The target is a gamma-glutamylcyclotransferase AIG2-like domain-containing protein from Gammaproteobacteria.

Target sequence: MSELLYAAYGSNLHPYRLCARVPTANLIGISHIDGYGLRFNKRGKDGSAKCSIEVAAEKTCVAVYSINTDDTAVLDLIEGLGRGYHRAIVEVSNVGPCWTYIATPEAVDNTLIPFSWYKRLVMLGCEYHDFPVAYVDAIRAIADVNDPVIDRHTVNLELVGRLEQVMHKGDFIDR

Starting binder: SRVEELRKFAFELLRTWVKEEGGKNSDDYEKEFLEYVKENKGNRSEEDLKELLILAKSIFASQI

Here is the predicted structure of the unmutated complex.
Amino acid sequence: MSELLYAAYGSNLHPYRLCARVPTANLIGISHIDGYGLRFNKRGKDGSAKCSIEVAAEKTCVAVYSINTDDTAVLDLIEGLGRGYHRAIVEVSNVGPCWTYIATPEAVDNTLIPFSWYKRLVMLGCEYHDFPVAYVDAIRAIADVNDPVIDRHTVNLELVGRLEQVMHKGDFIDR
Amino acid sequence: SRVEELRKFAFELLRTWVKEEGGKNSDDYEKEFLEYVKENKGNRSEEDLKELLILAKSIFASQI
Repeated sequence: MSELLYAAYGSNLHPYRLCARVPTANLIGISHIDGYGLRFNKRGKDGSAKCSIEVAAEKTCVAVYSINTDDTAVLDLIEGLGRGYHRAIVEVSNVGPCWTYIATPEAVDNTLIPFSWYKRLVMLGCEYHDFPVAYVDAIRAIADVNDPVIDRHTVNLELVGRLEQVMHKGDFIDR
Repeated sequence: SRVEELRKFAFELLRTWVKEEGGKNSDDYEKEFLEYVKENKGNRSEEDLKELLILAKSIFASQI
């Protein structure tokens, strides 16, 4: 097979974001993973929490992308394989097995909180895909903090702003 | 456009760098890749290099 299916649940949910990083990625659709819950508990290099998923009596909403198999090593690097994440195959409802990335046990730190710009990237992806209101509300309720490194905060808020502009053009994929 | 051409070039550099096993043994792979970009800019102007580095940085922001 010349392509793989990748399930995104974090800052790569928004196709503008993922396609800026991996231009050959194509959005296939949206769905969910039964038996997994979204968490903001993977220790980031910057001292903040990033997304992972954990086994729980919950559902994790995902966007599914097709990725050229020639670019799997690029995807691995971007997603942090070997830097706190491992690859996993998850069963995506109505799609089947998809690649994703899950925090390794040693990288989980439930005491950390996400930076506000990171949480906003995740929420914008959820909103772009019209994920259930209760799902987005649960993310909104998670505590966050402004990035204390001002230049990094500013650069990432500019990215957030560009994604917000794309959302005003308003093309959503129905199920 | 000029920016889309530079974005494609940054991605092609990333592809090549990864095939050459760049970043595997470094905790600071973003910095290593940015140096790779500087070394492989070809005949591009300083203004194009500045934009190329911004685009290359954006690939690694936020991780998952």

All structures and changes in binding described here are predictions, not measurements.

## Trial 1

The edits are p.Phe11Leu, p.Asp27Ala, p.Tyr29Gln and p.Ile64Phe. The binder's Phe11 rests against target Val22, Pro23 and Asp71, its Asp27 has a backbone hydrogen bond with target Lys45, and its Tyr29 lies on target Leu77 and Arg83. Its terminal Ile64 sits among target Tyr9, Glu79, Tyr85 and Tyr101.

Introduced into the starting binder, these edits are a large predicted setback for binding. No reliable pose emerges. A phenyl ring may crowd the terminal pocket, but no edit is tested alone.

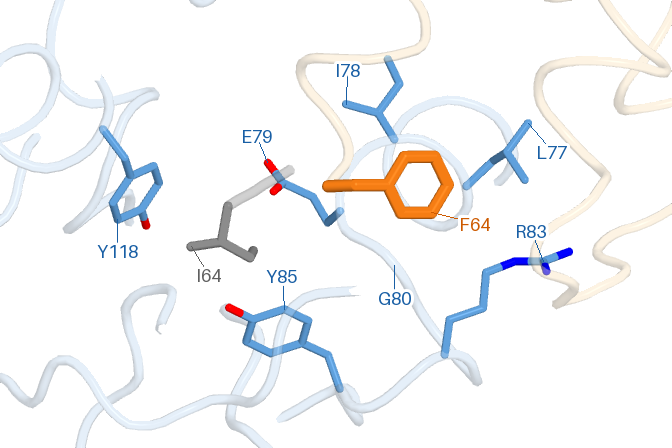
Edit p.Ile64Phe, overlaid on the earlier pose near target Glu79 and Tyr85, with the old side chain gray, the new one orange and target residues blue. Only one of the repeated predictions is pictured each time, with dashes for its possible hydrogen bonds; some don't hold up in repeat predictions, and the text doesn't count them.

## Trial 2

In helix 3, p.Ser58Leu and p.Ile59His replace residues with backbone hydrogen bonds to target Arg17 and Arg21, respectively. Ile59 also contacts target Ile78.

This pair is expected to leave affinity essentially intact, so the starting binder remains the incumbent, the best design so far. Leu58 adds packing on target Val155 and Leu159, while His59 trades target Ile78 for Arg21. The backbone bonds survive, which may explain the tolerance.

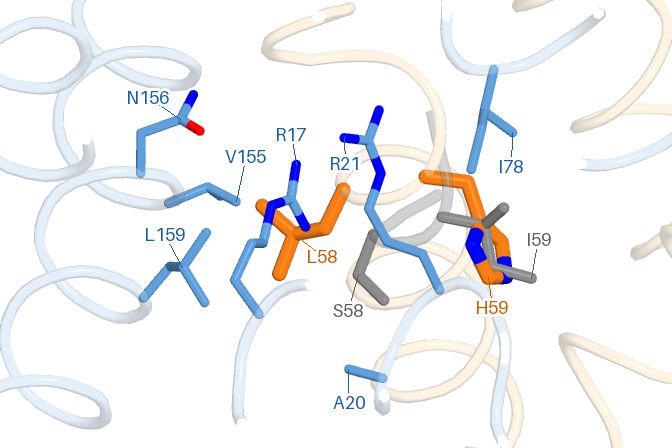
Edits p.Ser58Leu and p.Ile59His beside target Arg17, Arg21, Val155 and Leu159.

## Trial 3

Here the edits are p.Arg7Met, p.Ser58Thr, p.Phe60Tyr and p.Ile64Gln. Binder Arg7 grazes target Ala20, Ser58 bonds to target Arg17, Phe60 lies against target Leu77, and Ile64 occupies the terminal pocket.

The resulting complex is likely looser than with the incumbent. Thr58 gives up the Arg17 bond, Tyr60 has no stable contact, and Gln64 retains only packing on target Glu79 and Tyr85. Weaker anchoring of the binder's tail is a plausible cause.

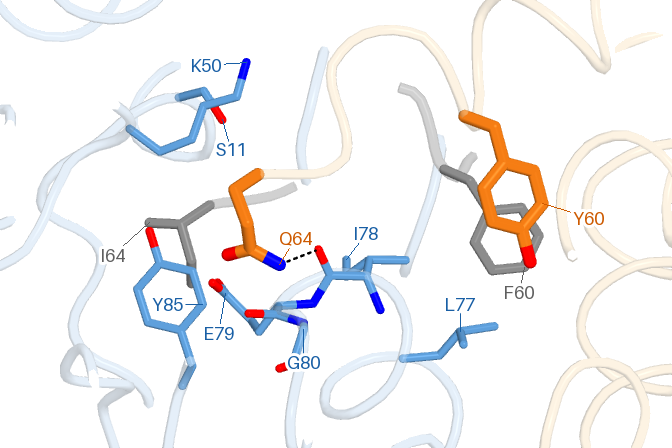
Edits p.Ile64Gln and p.Phe60Tyr near target Leu77, Glu79 and Tyr85.

## Trial 4

The edits p.Phe11Glu and p.Tyr29Pro remove aromatic rings, the first from target Val22, Pro23 and Asp71, the second from target Leu77 and Arg83.

In their presence, predicted binding appears enhanced, and this variant becomes the incumbent. The pose shifts: Glu11 forms a salt bridge with target Arg21, Pro29 keeps the tyrosine's partners, and binder Arg7 reaches target Val155 and Leu159. The charge pairing may help, though proline could share the credit.

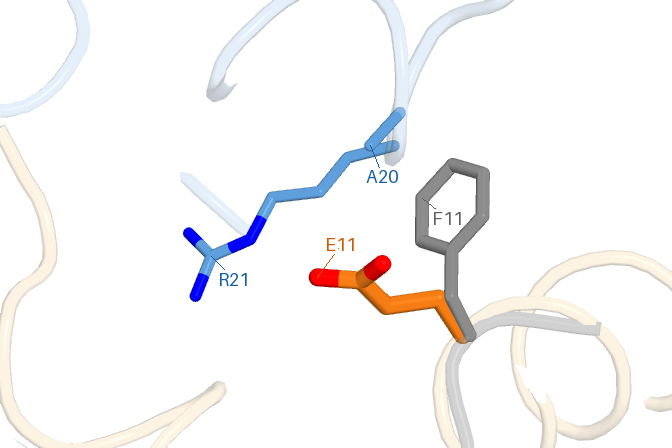
Edit p.Phe11Glu beside target Ala20 and Arg21, with the old binder overlaid on the new pose.

## Trial 5

Helix 3 receives p.Glu51Gln, p.Ile54Tyr and p.Ile59Arg. Binder Glu51 lies near the like-charged target Glu158, Ile54 contacts target Asp151 and Val155, and Ile59 brushes target Arg21 and Ile78.

Compared with the incumbent, these edits are predicted to reduce affinity sharply. The complex cannot be modelled with confidence. Arg59 might repel target Arg21, or Tyr54 might be too bulky.

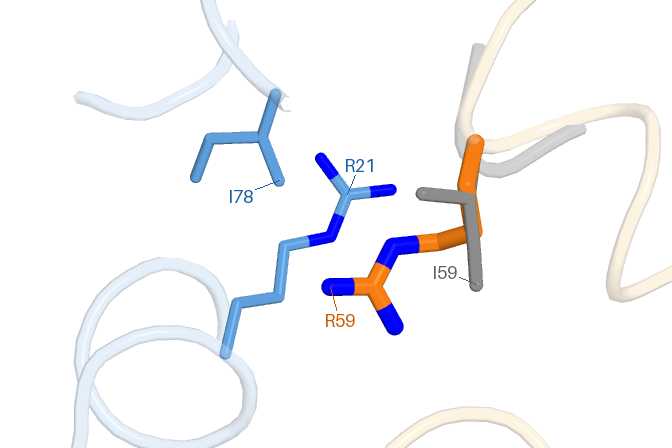
Edit p.Ile59Arg near target Arg21 and Ile78, overlaid on the earlier pose.

## Trial 6

This trial combines p.Arg7Pro, p.Leu14Tyr and p.Asp28Met. Binder Arg7 bonds to the backbone of target Val155 and lies along Leu159, Leu14 rests on target Val74, and Asp28 skims target Lys45.

Introduced together, they are a severe setback for modelled binding, with no trustworthy pose. Proline lacks the amide hydrogen needed within a helix, so distortion of helix 1 is one possible reason.

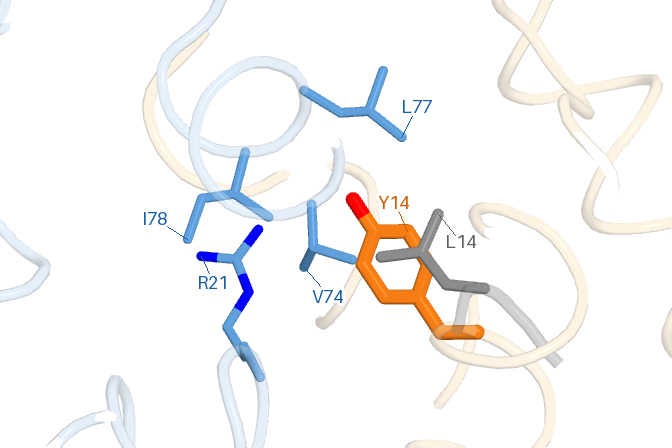
Edit p.Leu14Tyr near target Arg21, Val74, Leu77 and Ile78.

## Trial 7

The edits are p.Arg7Glu, p.Arg15Glu and p.Ile64Gly. Binder Arg7 holds target Val155 and Leu159, and Arg15 contacts target Ala20 and Pro23. Ile64 fills the tyrosine-lined pocket, with backbone bonds to target Ser11 and Tyr118.

These edits are expected to raise affinity, and all pass into the new incumbent. Glu7 pairs with target Arg162, Glu15 only brushes target Pro23, and Gly64 bonds through its backbone to target Ser11, Glu79 and Tyr85. Binder Asp28 gains a salt bridge to target Lys45, while Glu11 loses its own to Arg21. The pocket apparently does not need side-chain packing, perhaps because a flexible glycine can position its backbone well.

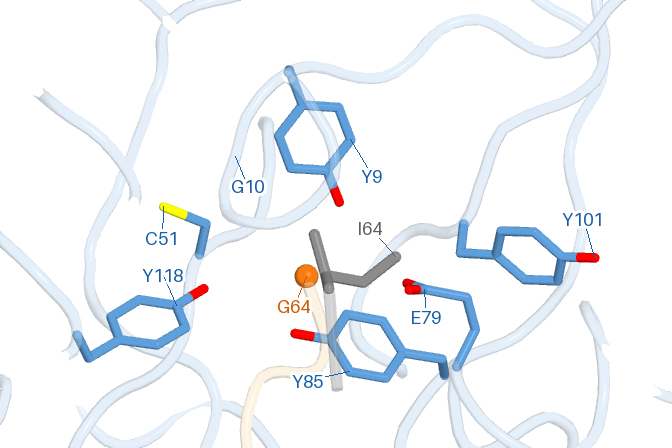
Edit p.Ile64Gly among target Tyr9, Glu79, Tyr85 and Tyr101.

## Trial 8

Next come the charge reversals p.Glu11Arg and p.Asp28Arg. Binder Glu11 touches target Ala20, and Asp28 pairs with target Lys45.

The complex bearing them is predicted to be looser than the incumbent's. Arg11 still touches Ala20, but Arg28 finds no lasting partner. Positive charge probably suits neither site, given the nearby target Arg21 and Lys45.

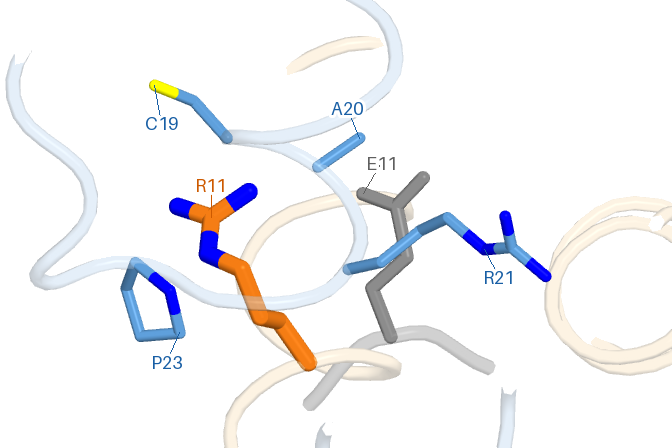
Edit p.Glu11Arg near target Ala20, Arg21 and Pro23.

## Trial 9

The edits are p.Gly22Ala, p.Leu55Trp, p.Ser58Arg and p.Phe60Trp. Binder Gly22 and Phe60 lightly touch target Leu77, Leu55 has no stable partner, and Ser58 bonds to target Arg17 and Asn156.

In their presence, computed binding appears greatly diminished. Yet Trp60 packs against target Leu77 and Ile78, and Arg58 pairs with target Glu158. Arg58 also loses Asn156 and approaches the like-charged target Arg162, but the contacts do not fully explain so large a drop.

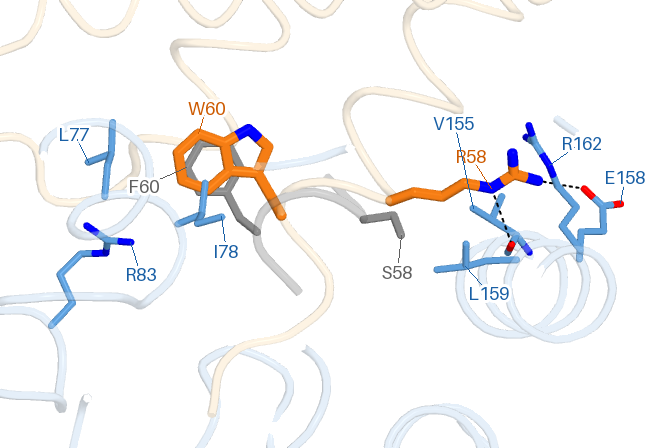
Edits p.Ser58Arg and p.Phe60Trp near target Leu77, Ile78, Glu158 and Arg162.

## Trial 10

This variant carries p.Glu4Phe, p.Lys8Gln and p.Gly64Ser. Binder Glu4 grazes target Arg162, Lys8 has no regular contact, and Gly64 bonds to target Ser11, Glu79 and Tyr85.

Relative to the incumbent, the set is predicted to reduce affinity. Phe4 lies on target Arg162, and Ser64 hydrogen-bonds to target Tyr9 and Glu79. However, binder Glu7 loses its salt bridge, and helix 3 loses its backbone bonds to target Arg17 and Arg21, which may outweigh the gains.

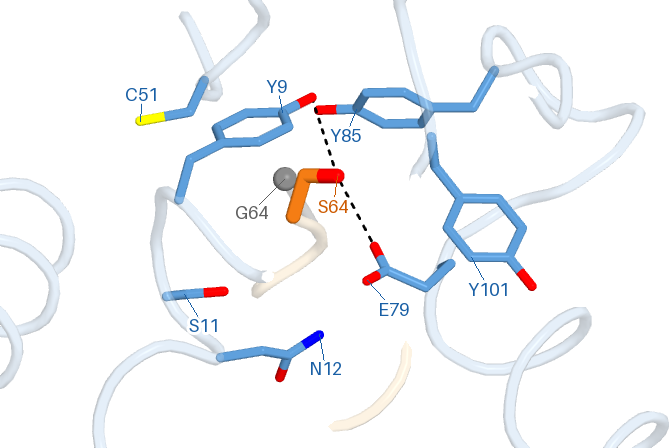
Edit p.Gly64Ser among target Tyr9, Ser11, Glu79 and Tyr85.

## Trial 11

Now p.Gly64Ser accompanies p.Phe60Tyr. Binder Gly64 sits in the terminal pocket, while Phe60 skims target Leu77 and Ile78.

Introduced into the incumbent, the pair is a major predicted setback, and no dependable pose results. A hydroxyl may fit poorly beside those nonpolar residues, although the serine's share cannot be separated.

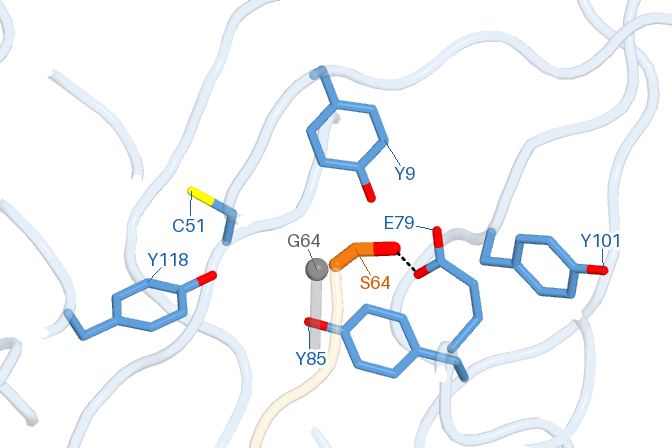
Edit p.Gly64Ser near target Tyr9, Glu79, Tyr85 and Tyr118.

## Trial 12

The edits are p.Leu14Ile, p.Glu15Asp, p.Glu30Met and p.Glu51Arg. Binder Leu14 contacts target Arg21 and Val74, Glu15 and Glu30 graze target Pro23 and Lys45, respectively, and Glu51 lies near target Glu158.

Together they are expected to lower affinity substantially. Arg51 pairs with target Glu158, but Ile14 switches to target Leu77, and binder backbone bonds to target Arg17, Arg21 and Ser11 are lost. Isoleucine and aspartate favor helices less than the residues they replace, which may unsettle the fit.

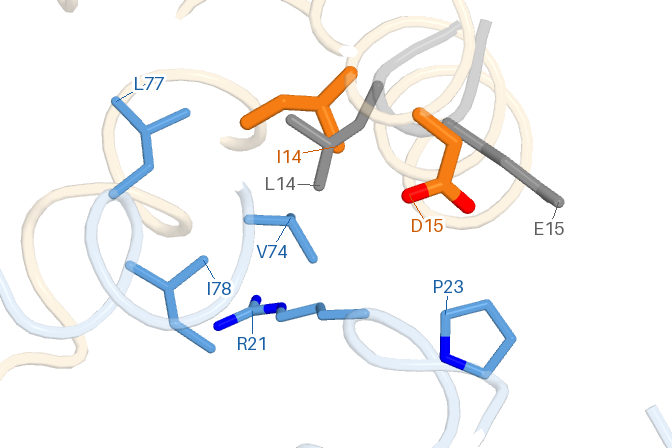
Edits p.Leu14Ile and p.Glu15Asp near target Arg21, Pro23, Val74 and Leu77.

## Trial 13

Here p.Gly23Val and p.Leu55Ile join p.Gly64Asp. Binder Gly23 brushes target Leu77, Leu55 makes no consistent contact, and Gly64 anchors the tail.

The modelled complex is likely far looser than the incumbent's. Asp64 leaves the pocket for target Lys45 and Arg83, and binder Gln63 loses target Ser11, Lys42 and Tyr85. Repulsion from target Glu79 may help push the tail out.

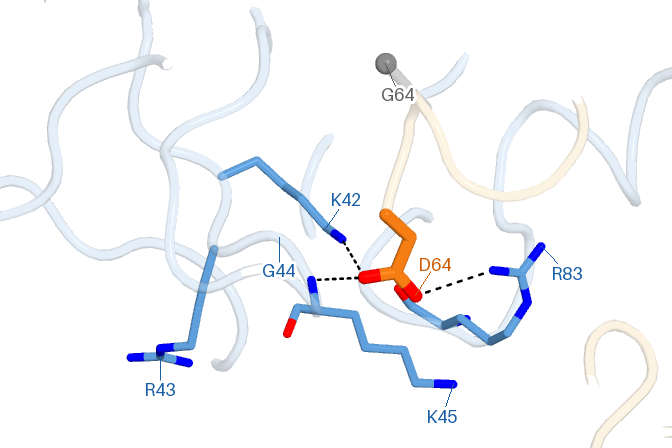
Edit p.Gly64Asp near target Lys42, Lys45 and Arg83, with the old binder overlaid on the new pose.

## Trial 14

The edits are p.Glu15Thr, p.Glu51Arg, p.Phe60Asp and p.Gly64Ala. Binder Glu15 skims target Pro23, Glu51 neighbors target Glu158, Phe60 grazes target Leu77 and Ile78, and Gly64 lies in the pocket.

With these present, predicted binding appears much diminished. Ala64 stays in the pocket, while Arg51 and Asp60 form salt bridges to target Glu158 and Arg83. Helix 3, however, loses its bonds to target Arg17, Arg21 and Asn156, suggesting that the new charge pairs come at the cost of its placement.

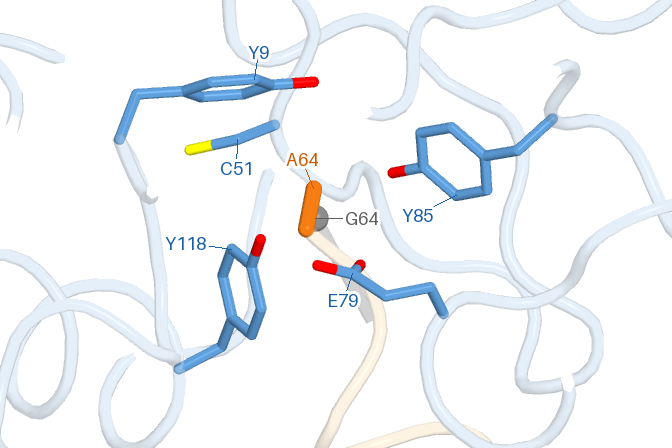
Edit p.Gly64Ala among target Tyr9, Cys51, Glu79 and Tyr85.

## Trial 15

This trial combines p.Asp27Glu, p.Asp28Phe, p.Ala61Tyr and p.Gln63Glu. Binder Asp27 brushes target Arg83, Asp28 pairs with target Lys45, and Ala61 contacts target Lys50 and Trp117. Gln63 bonds to target Ser11, Lys42 and Tyr118 and packs against Glu79 and Tyr85.

Compared with the incumbent, the set is predicted to reduce affinity drastically, leaving no credible pose. Glu63 could repel target Glu79, and Tyr61 could overfill the space that alanine occupies.

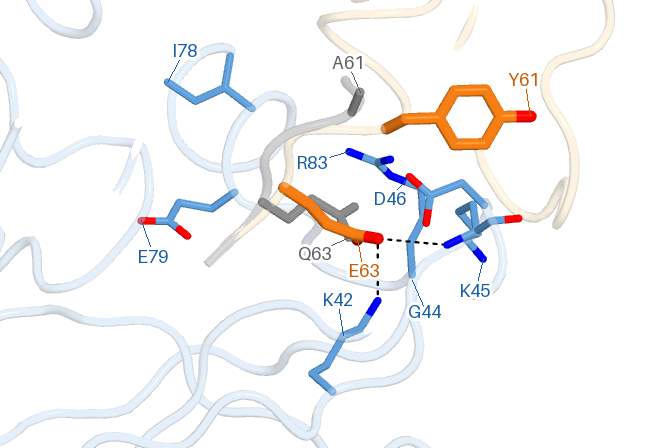
Edits p.Gln63Glu and p.Ala61Tyr near target Lys42, Lys45, Glu79 and Arg83.

## Trial 16

The edits p.Glu15Ala and p.Glu30Phe remove acids that only graze target Pro23 and Lys45, respectively.

Introduced into the incumbent, they are a large setback for computed binding. Ala15 has no stable contact. Phe30 settles on target Arg83, while binder Pro29 loses that contact and Asp28 loses its salt bridge to target Lys45. The ring may disrupt this basic patch.

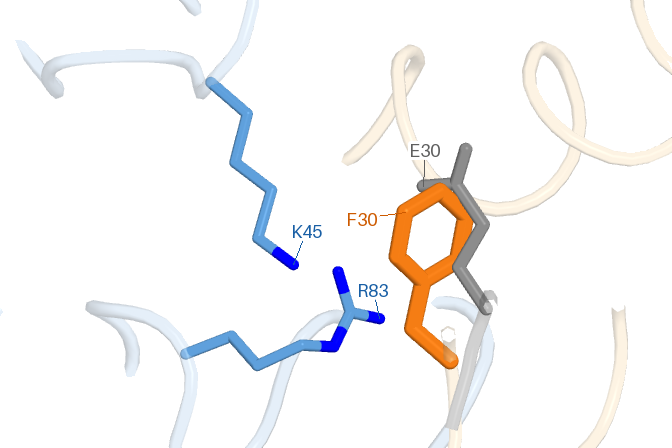
Edit p.Glu30Phe beside target Lys45 and Arg83.

## Trial 17

The edits are p.Glu7Arg, p.Glu15Tyr, p.Ser58Asp and p.Ala61Asp. Binder Glu7 pairs with target Arg162, Glu15 brushes target Pro23, Ser58 bonds to target Arg17 and Asn156, and Ala61 contacts target Lys50 and Trp117.

These edits are expected to raise affinity, and the variant becomes the incumbent. Arg7 regains target Val155 and Leu159 and pairs with Glu158. Tyr15 covers target Pro23 and Val74 and hydrogen-bonds to Asp71. Asp58 keeps only the Asn156 bond, and Asp61 only its backbone bond to Lys50. The broader grip of helix 1 may explain the gain, though no edit is isolated.

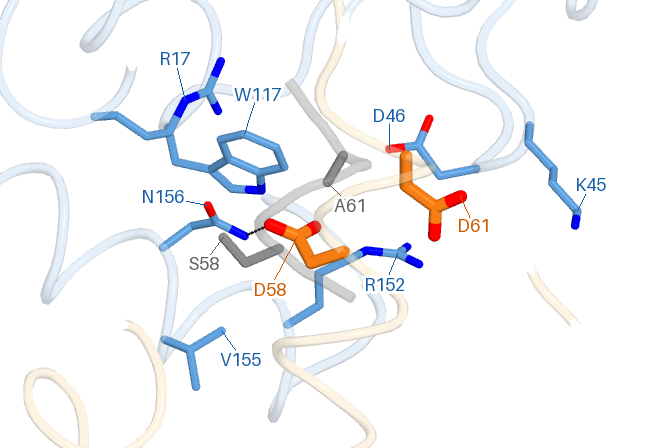
Edits p.Ala61Asp and p.Ser58Asp near target Arg17, Lys45, Trp117 and Asn156.

## What the predictions favor

The best design is that of trial 17, with a confidently modelled interface and much stronger predicted binding than the start. It carries p.Phe11Glu, p.Arg15Tyr, p.Tyr29Pro, p.Ser58Asp, p.Ala61Asp and p.Ile64Gly, with Arg7 restored.

Final binder: SRVEELRKFAEELLYTWVKEEGGKNSDDPEKEFLEYVKENKGNRSEEDLKELLILAKDIFDSQG

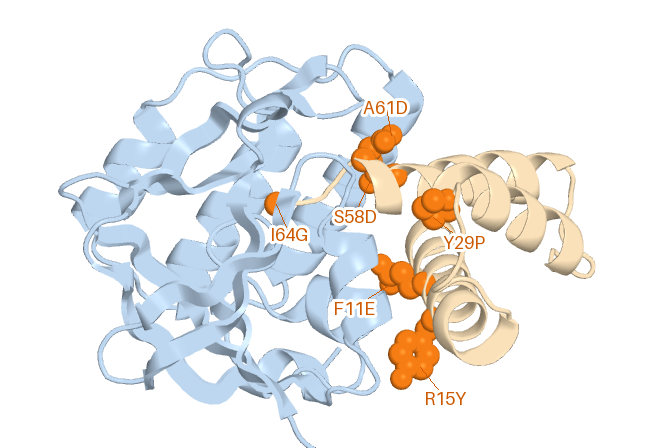
The final complex, with the target pale blue, the binder pale orange and side chains that differ from the start as orange spheres.

Because edits always come in groups, these preferences are inferences. At the binder's tail, the predictions favor Ser62 against target Arg17 and Trp117, neutral Gln63 against target Glu79 and Tyr85, and Gly64 bonding through its backbone to target Ser11.

Along helix 1, they favor a long, charged side chain at position 7, where arginine reaches target Glu158 and Leu159, an acid at 11 for target Arg21, and tyrosine at 15 for target Pro23, Asp71 and Val74. Elsewhere, the preferred residues are Pro29 and Phe60 on target Leu77, an acid at 30 for target Lys45, and a small hydrogen-bonding residue at 58 for target Asn156.

The predictions disfavor proline within helix 1, positive charge facing target Arg21 or Lys45, replacing binder Leu14 or Phe60, and adding a side chain back to Gly64. New salt bridges or larger rings do not appear to compensate for dislodging helix 3 or the tail.